Student: A lysine sits among the hydrophobic side chains of this site. What does a binder make of it? The target is the core-binding (CB) domain-containing protein from Lederbergia citrea.

Target sequence: MGALKEQSRYDLLLAQFQYSDLYLNEKTKRSLERIRTFLYEETDVHYLVFIRQETLIQYLQYHRSKKFNRISFIQAINDIKIFLFFLKSKKEITSIPKIDLSLQNLNLWINL

Starting minibinder: SPFDRPFDLDNPEDRRANIREVGLAIIAERGKGYSPEQLDRLRERVAAALAADAGEDPEDVLALIRQ

Computed backbone of the complex, before any changes:
Amino acid sequence: MGALKEQSRYDLLLAQFQYSDLYLNEKTKRSLERIRTFLYEETDVHYLVFIRQETLIQYLQYHRSKKFNRISFIQAINDIKIFLFFLKSKKEITSIPKIDLSLQNLNLWINL
Amino acid sequence: SPFDRPFDLDNPEDRRANIREVGLAIIAERGKGYSPEQLDRLRERVAAALAADAGEDPEDVLALIRQ
């Protein structure tokens, strides 16, 4: 039962990241895969409807802190843009989180 | 919201718009109260940092955030 619940979260996230009714190129698919992997490995998210700006900021901070397999800040921002567009395609998602590009969020990424 | 459409970072216009948007946001917040000369020094530093991050030419990024 417990093992099925953890596998169930993996399966729940994987099912919510299905885009068979969207025509997506490989780079867009990789962007969505990076976010799905982050949500599973670094957060407790079960359902995309509950994602808020704080989770998106965590994604940026996560790639800021990585030593290996880092992506650029510009790519991480674009991953989020792709993800928010993907969320808009899902009928069960009624509220799309916004991300504030204010200095406070950006300063955590770029040390100036 | 800035995330209304999918972006293709292999499309030069999309890539440049993304870099410019980020750069201008940093400059607008960090440069509050700066003189014109201080703002331009900040633009140079921001352009260098973003160019290093994105693998771009610093002069190209600087041109983007100056316009």
């Amino acid at each position: 039962m417990g093992a099925l619940k953890e596998q169930s979260r993996y399966d729940l996230l994987l099912a919510q990241f299905q885009y068979s009714d969207l025509y997506l190129n490989e780079k867009t698919k990789r962007s969505l895969e990076r976010i799905r992997t982050f949500l599973y490995e670094e957060t407790d998210v079960h359902y995309l409807v509950f994602i808020r700006q704080e989770t998106l900021i965590q994604y940026l901070q996560y790639h800021r802190s990585k030593k290996f397999n880092r992506i650029s800040f510009i790519q991480a921002i674009n991953d989020i843009k792709i993800f928010l567009f993907f969320l808009k395609s899902k009928k069960e998602i009624t509220s799309i989180p916004k991300i504030d590009l204010s200095l406070q969020n950006l300063n955590l990424w770029i040390n100036l | 919201s800035p995330f209304d459409r999918p972006f293709d970072l292999d499309n030069p216009e999309d890539r440049r718009a993304n870099i410019r948007e980020v750069g201008l946001a940093i400059i607008a917040e960090r440069g509050k109260g700066y003189s014109p000369e201080q703002l331009d020094r900040l633009r140079e530093r921001v352009a260098a940092a973003l160019a290093a991050d994105a693998g771009e030419d610093p002069e190209d990024v600087l041109a983007l955030i100056r316009q």

Tutor: That is the target's K81, which offers both a positive tip and a greasy stem. Every structure and binding effect we discuss is predicted by computation, not measured. Each candidate is compared with the parent sequence, the best binder design so far.

Student: What happens with L9S and E29Y?

Tutor: The binder's loop residue L9 rests against target N78, while E29, in the first helix, has no steady partner. The pair is expected to reduce affinity. No reliable pose emerges, so lost leucine packing is only a possible cause.

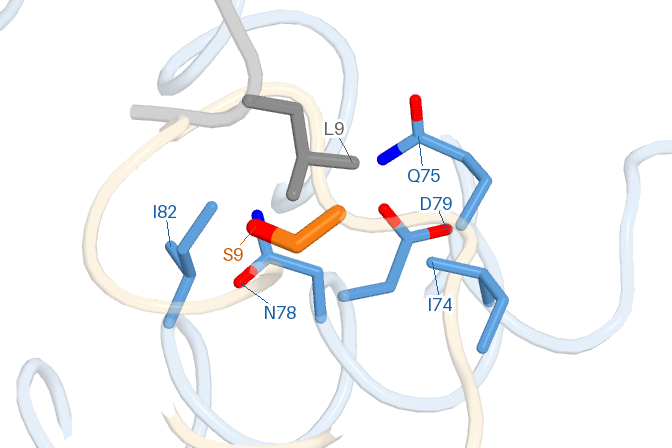
L9S is overlaid on the parent's pose near target I74, Q75 and N78, with the old side chain gray, the new one orange and target residues blue. These views use one predicted model apiece and draw its polar contacts as dashes; the description keeps to bonds found in a majority of the models.

Student: And F3Q with A54L?

Tutor: F3, in the binder's opening loop, lies against target I80, K81, L84 and I99. A54, in the second helix, grazes target S72 and I74. This candidate is a poorer predicted binder. Its placement is uncertain, though glutamine may suit that greasy patch less well.

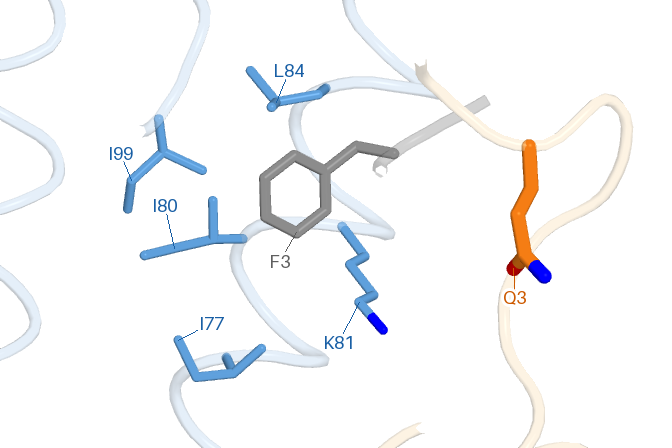
F3Q is overlaid on the parent's pose near target I80, K81, L84 and I99.

Student: How about V22L and D53Y?

Tutor: V22, in the binder's first helix, packs against target F73, I74 and I77. D53, in the second, touches target S72 and F73 and hydrogen-bonds to the backbone of F73 and I74. The edits are predicted to weaken binding. There is no trustworthy pose, but either larger side chain could crowd this region.

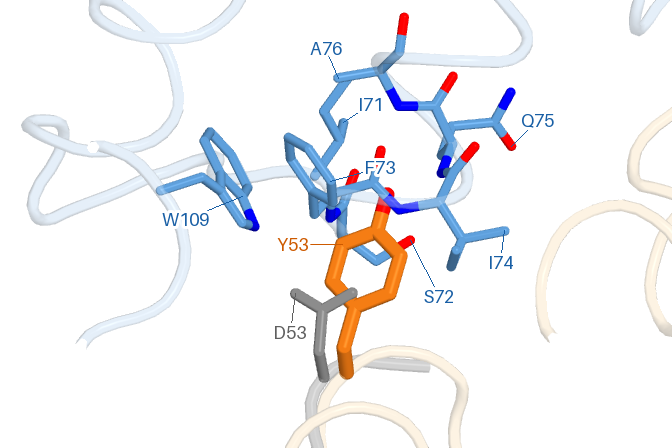
D53Y is overlaid on the parent's pose near target S72, F73 and I74.

Student: What about P6V with I19T?

Tutor: The binder's loop proline touches target F85, and I19, in the first helix, covers target I74. This is expected to be a weaker binder. Its pose is unresolved; perhaps valine loosens the loop, or threonine offers too little hydrophobic surface.

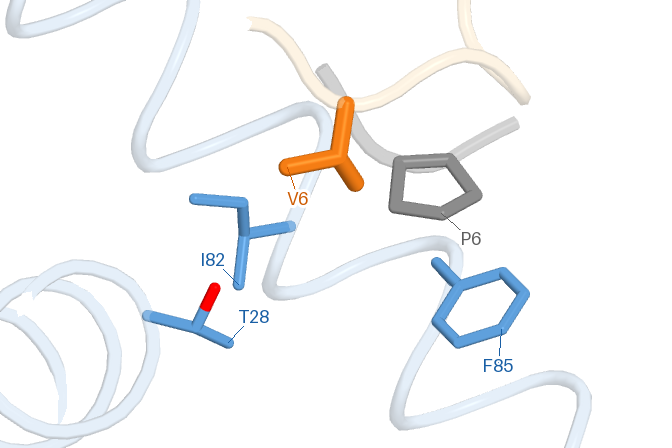
P6V is shown with target T28, I82 and F85.

Student: Suppose we take L9F and V46I?

Tutor: Binder L9 meets target N78, and V46, in the second helix, meets target L112. Predicted affinity is essentially unchanged. Both positions stay hydrophobic, but no dependable pose shows how they fit. We keep the starting sequence.

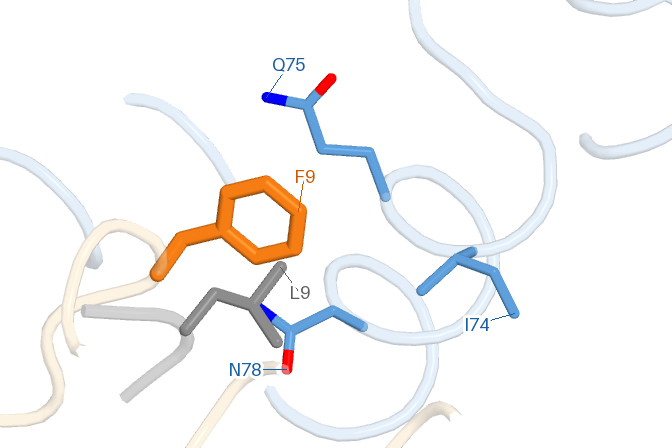
L9F is shown with target I74, Q75 and N78.

Student: What do F3W and N18L do?

Tutor: Binder F3 occupies the patch around target I80 and L84. N18, in the first helix, hydrogen-bonds to target K81 and the backbone of I74. Together the edits are expected to enhance affinity greatly, and both enter the parent sequence.

L18 packs against target I74, N78 and K81, while W3 only brushes K81. Elsewhere, the binder's F7 gains a backbone hydrogen bond to target N78, its L9 reaches I74 and its A49 reaches I110. Leucine plausibly suits the isoleucine and the lysine's stem better than a polar amide does, although neither edit is seen alone.

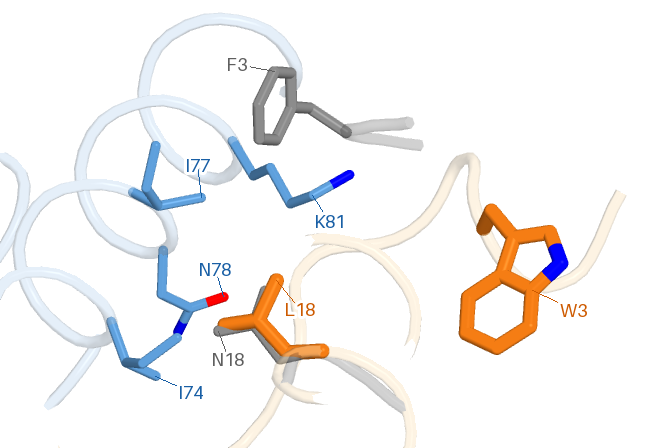
F3W and N18L are shown with target I74, I77, N78 and K81, with the old binder overlaid on the new pose.

Student: What follows from R30I and D53N?

Tutor: R30, in the binder's first helix, hydrogen-bonds to target N107 and leans on N107 and L112. D53 bonds to the target backbone at F73 and I74. The result is a poorer predicted binder. I30 hardly reaches L112, and N53 only packs on F73. Binder R45 gains a bond to the L112 backbone, but that apparently cannot replace the lost hydrogen bonds.

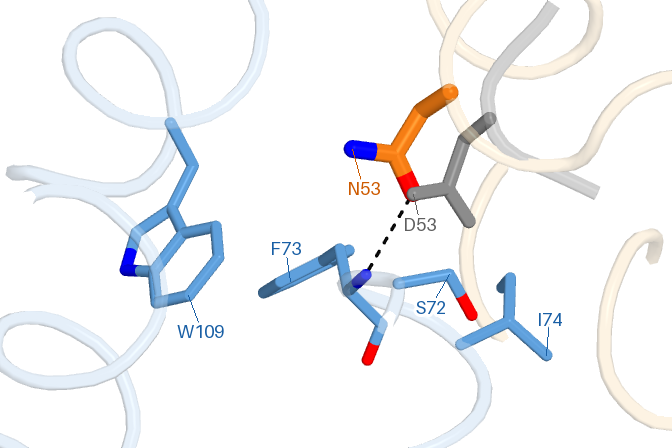
D53N is shown with target S72, F73, I74 and W109.

Student: And L18Y together with D53I?

Tutor: Binder L18 nestles among target I74, N78 and K81, and D53 holds those backbone bonds. Affinity is expected to be sharply reduced, and no convincing pose appears. Tyrosine may be too bulky, and isoleucine's side chain cannot accept hydrogen bonds.

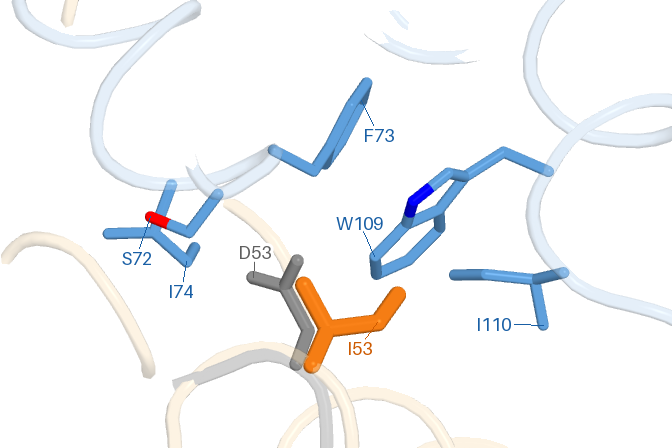
D53I is overlaid on the parent's pose near target S72, F73 and I74.

Student: How do F7Y and D53E fare?

Tutor: The binder's loop residue F7 packs on target K81 and bonds through its backbone to N78; D53 again grips the backbone of target F73 and I74. The candidate is expected to be a weaker binder. Y7 keeps the phenylalanine's contacts, but E53 lies against target W109 without the backbone bonds, and binder V22 loses I74. Glutamate keeps the charge, so aspartate's shorter reach probably matters.

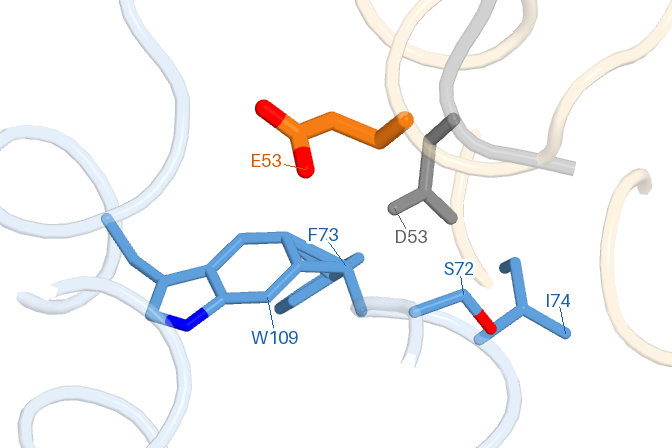
D53E is shown with target S72, F73, I74 and W109.

Student: What about E21D and V22A?

Tutor: Both sit in the binder's first helix, where E21 forms a salt bridge with target K81 and V22 packs on F73 and I74. Shortening them is predicted to weaken binding. D21 has no steady partner, and A22 merely grazes target F73, I74 and L101. Both seem to fall short, even though binder W3 picks up target F85 and binder L50 picks up F73.

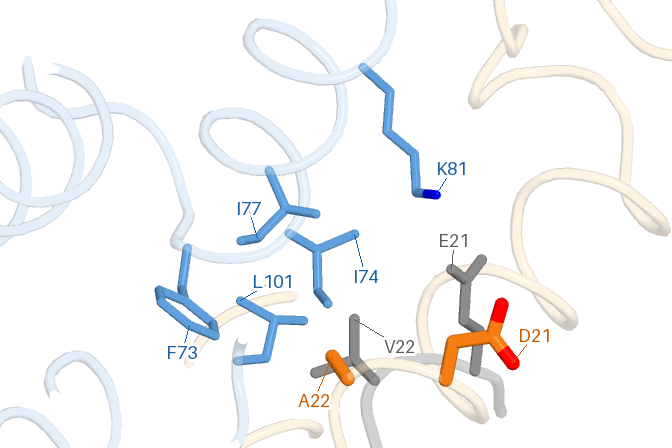
V22A and E21D are shown with target F73, I74, I77, K81 and L101.

Student: And W3I with A54V?

Tutor: Binder W3 scarcely touches target K81, and A54 scarcely touches target I74. This one is a better predicted binder and becomes the parent sequence. I3 has no steady contact, while V54 packs against I74, which binder L9 now leaves. Valine may cover that hydrophobic side chain more fully, though removing the tryptophan could also contribute.

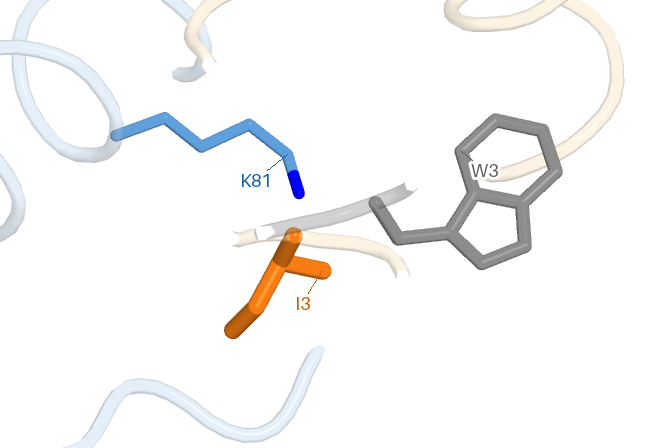
W3I is shown with target K81.

Student: What comes of I26Y and R45L?

Tutor: I26, in the binder's first helix, rests on target I110; R45, in the second, rests on target L112. They are predicted to weaken binding substantially. Y26 touches target L106, N107, I110 and L112 and hydrogen-bonds to N107, and binder L9 regains I74. Yet L45 has no steady contact, and binder R30 loses its packing on N107 and L112. The tyrosine may gain its contacts by displacing that arginine.

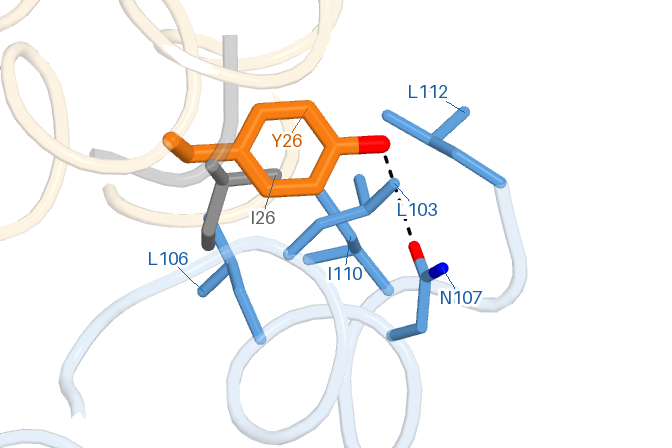
I26Y is shown with target L106, N107, I110 and L112.

Student: How about E21R and I26V?

Tutor: Binder E21 pairs with target K81 and touches L101, while I26 meets target I110. We get a much poorer predicted binder. R21 puts a positive charge beside K81, and V26 packs on target L106 instead of I110. Repulsion in place of a salt bridge is a likely cause, with the shifted packing another.

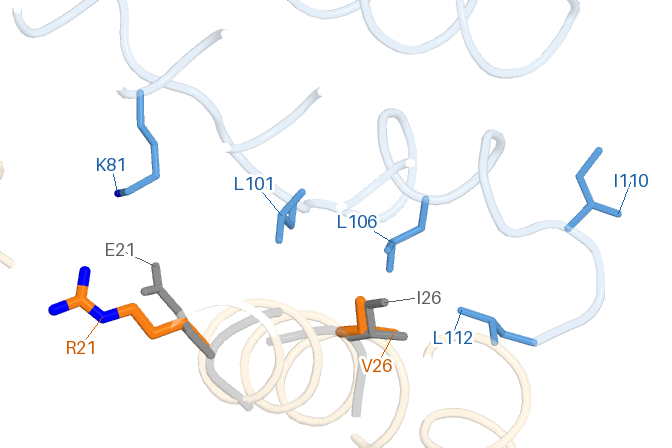
I26V and E21R are shown with target K81, L101, L106 and I110.

Student: And R45K with D53N?

Tutor: Binder R45 lies on target L112, and D53 bonds to the backbone of target F73 and I74. The combination is expected to reduce affinity severely. No clear pose explains it, but the earlier N53 lacks those bonds, and the same may apply here.

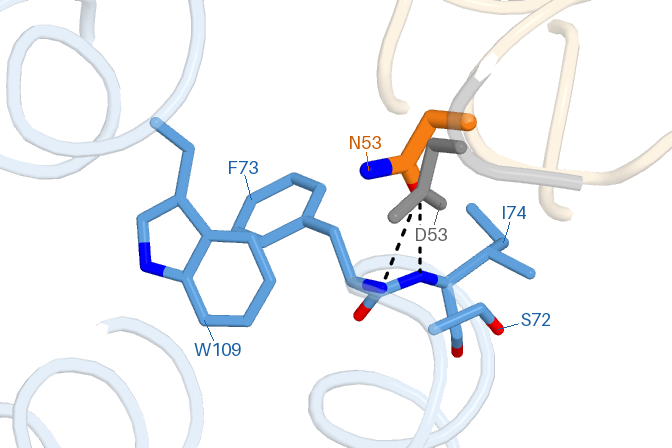
D53N is shown with target S72, F73, I74 and W109.

Student: What do R30S and L50F change?

Tutor: Binder R30 packs against target N107 and L112, and L50, in the second helix, against target I74. A weaker binder is expected. S30 touches target L103 and bonds to its backbone, while F50 covers F73 and I74. Binder L9 and I26 gain target I74 and L106, respectively.

However, the binder's P6, D10 and V22 lose packing on the target's F85, K27 and F73, in that order, and binder E29 approaches the like-charged target D100. These scattered changes suggest a shift that costs more than it gains.

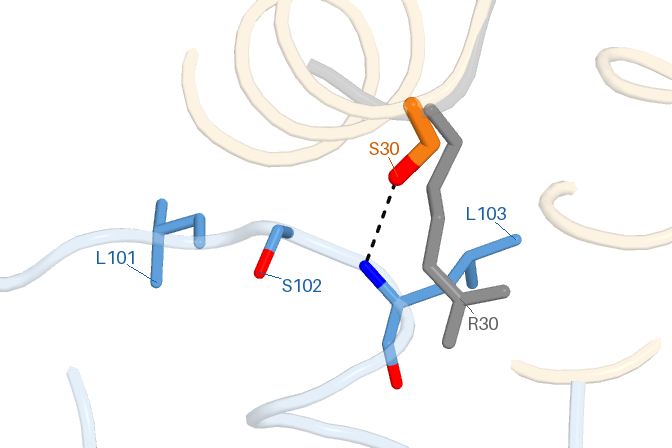
R30S is shown with target L101, S102 and L103, with the old binder overlaid on the new pose.

Student: What about D14V?

Tutor: D14, in the binder's first helix, has no steady target contact. The edit is predicted to strengthen binding greatly, and it joins the parent sequence. V14 has no steady contact either, but the binder's opening loop rearranges. Its S1 bonds to the backbone of target Y23, its I3 packs on target F85 and its D4 on target L24, while its P6 leaves I82 and F85. The effect seems indirect, perhaps through the loop's shape; the contacts do not reveal how.

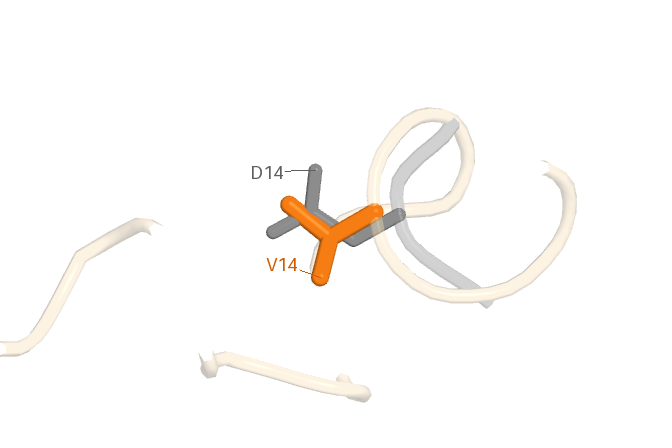
D14V is shown with no target residue close enough to draw.

Student: And E29R with R30D?

Tutor: Binder E29 touches target S102 and L103, while R30 bonds to target N107 and packs on N107 and L112. Swapping their charges gives a far poorer predicted binder. The pose is uncertain, but aspartate probably lacks arginine's reach and cannot donate its hydrogen bond.

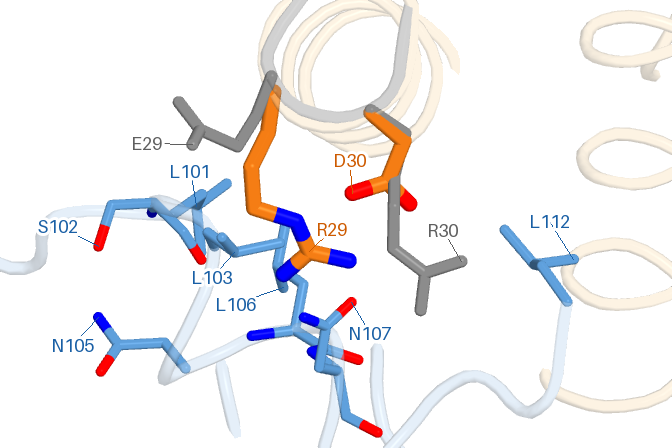
E29R and R30D are overlaid on the parent's pose near target S102, L103, N107 and L112.

Student: Which design comes out best overall?

Tutor: The one carrying F3I, D14V, N18L and A54V. It has a confidently modelled interface and is expected to be a much stronger binder than the start.

Final sequence: SPIDRPFDLDNPEVRRALIREVGLAIIAERGKGYSPEQLDRLRERVAAALAADVGEDPEDVLALIRQ

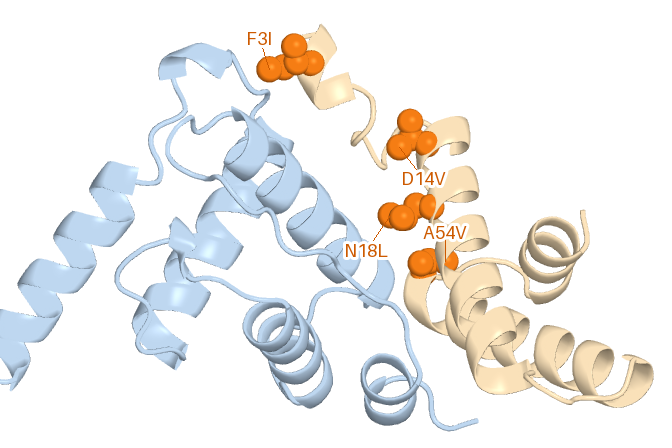
The final complex shows the target in pale blue, the binder in pale orange and side chains differing from the start as orange spheres.

Student: So what does this target want from a binder?

Tutor: The predictions favor modest hydrophobic side chains around target I74, supplied by binder L18, I19, V22, L50 and V54. At target K81, they favor binder L18 and F7 packing alongside and E21 supplying the opposite charge. They also favor the short acidic binder D53 at the backbone of target F73 and I74, binder I26 on target I110, and the long binder R30 at target N107 and L112.

Binder V14 is favored without a steady contact of its own. In the final model, the binder's loop places I3 on target L22 and F85, hydrogen-bonds D4 to target N25 and T28, and pairs D8 and D10 with target K27.

The predictions discourage replacing binder D53 or R30, shortening E21 or making it positive, resizing V22 or I26, and putting tyrosine at 18. Those warnings all come from paired edits, so each position's share remains uncertain.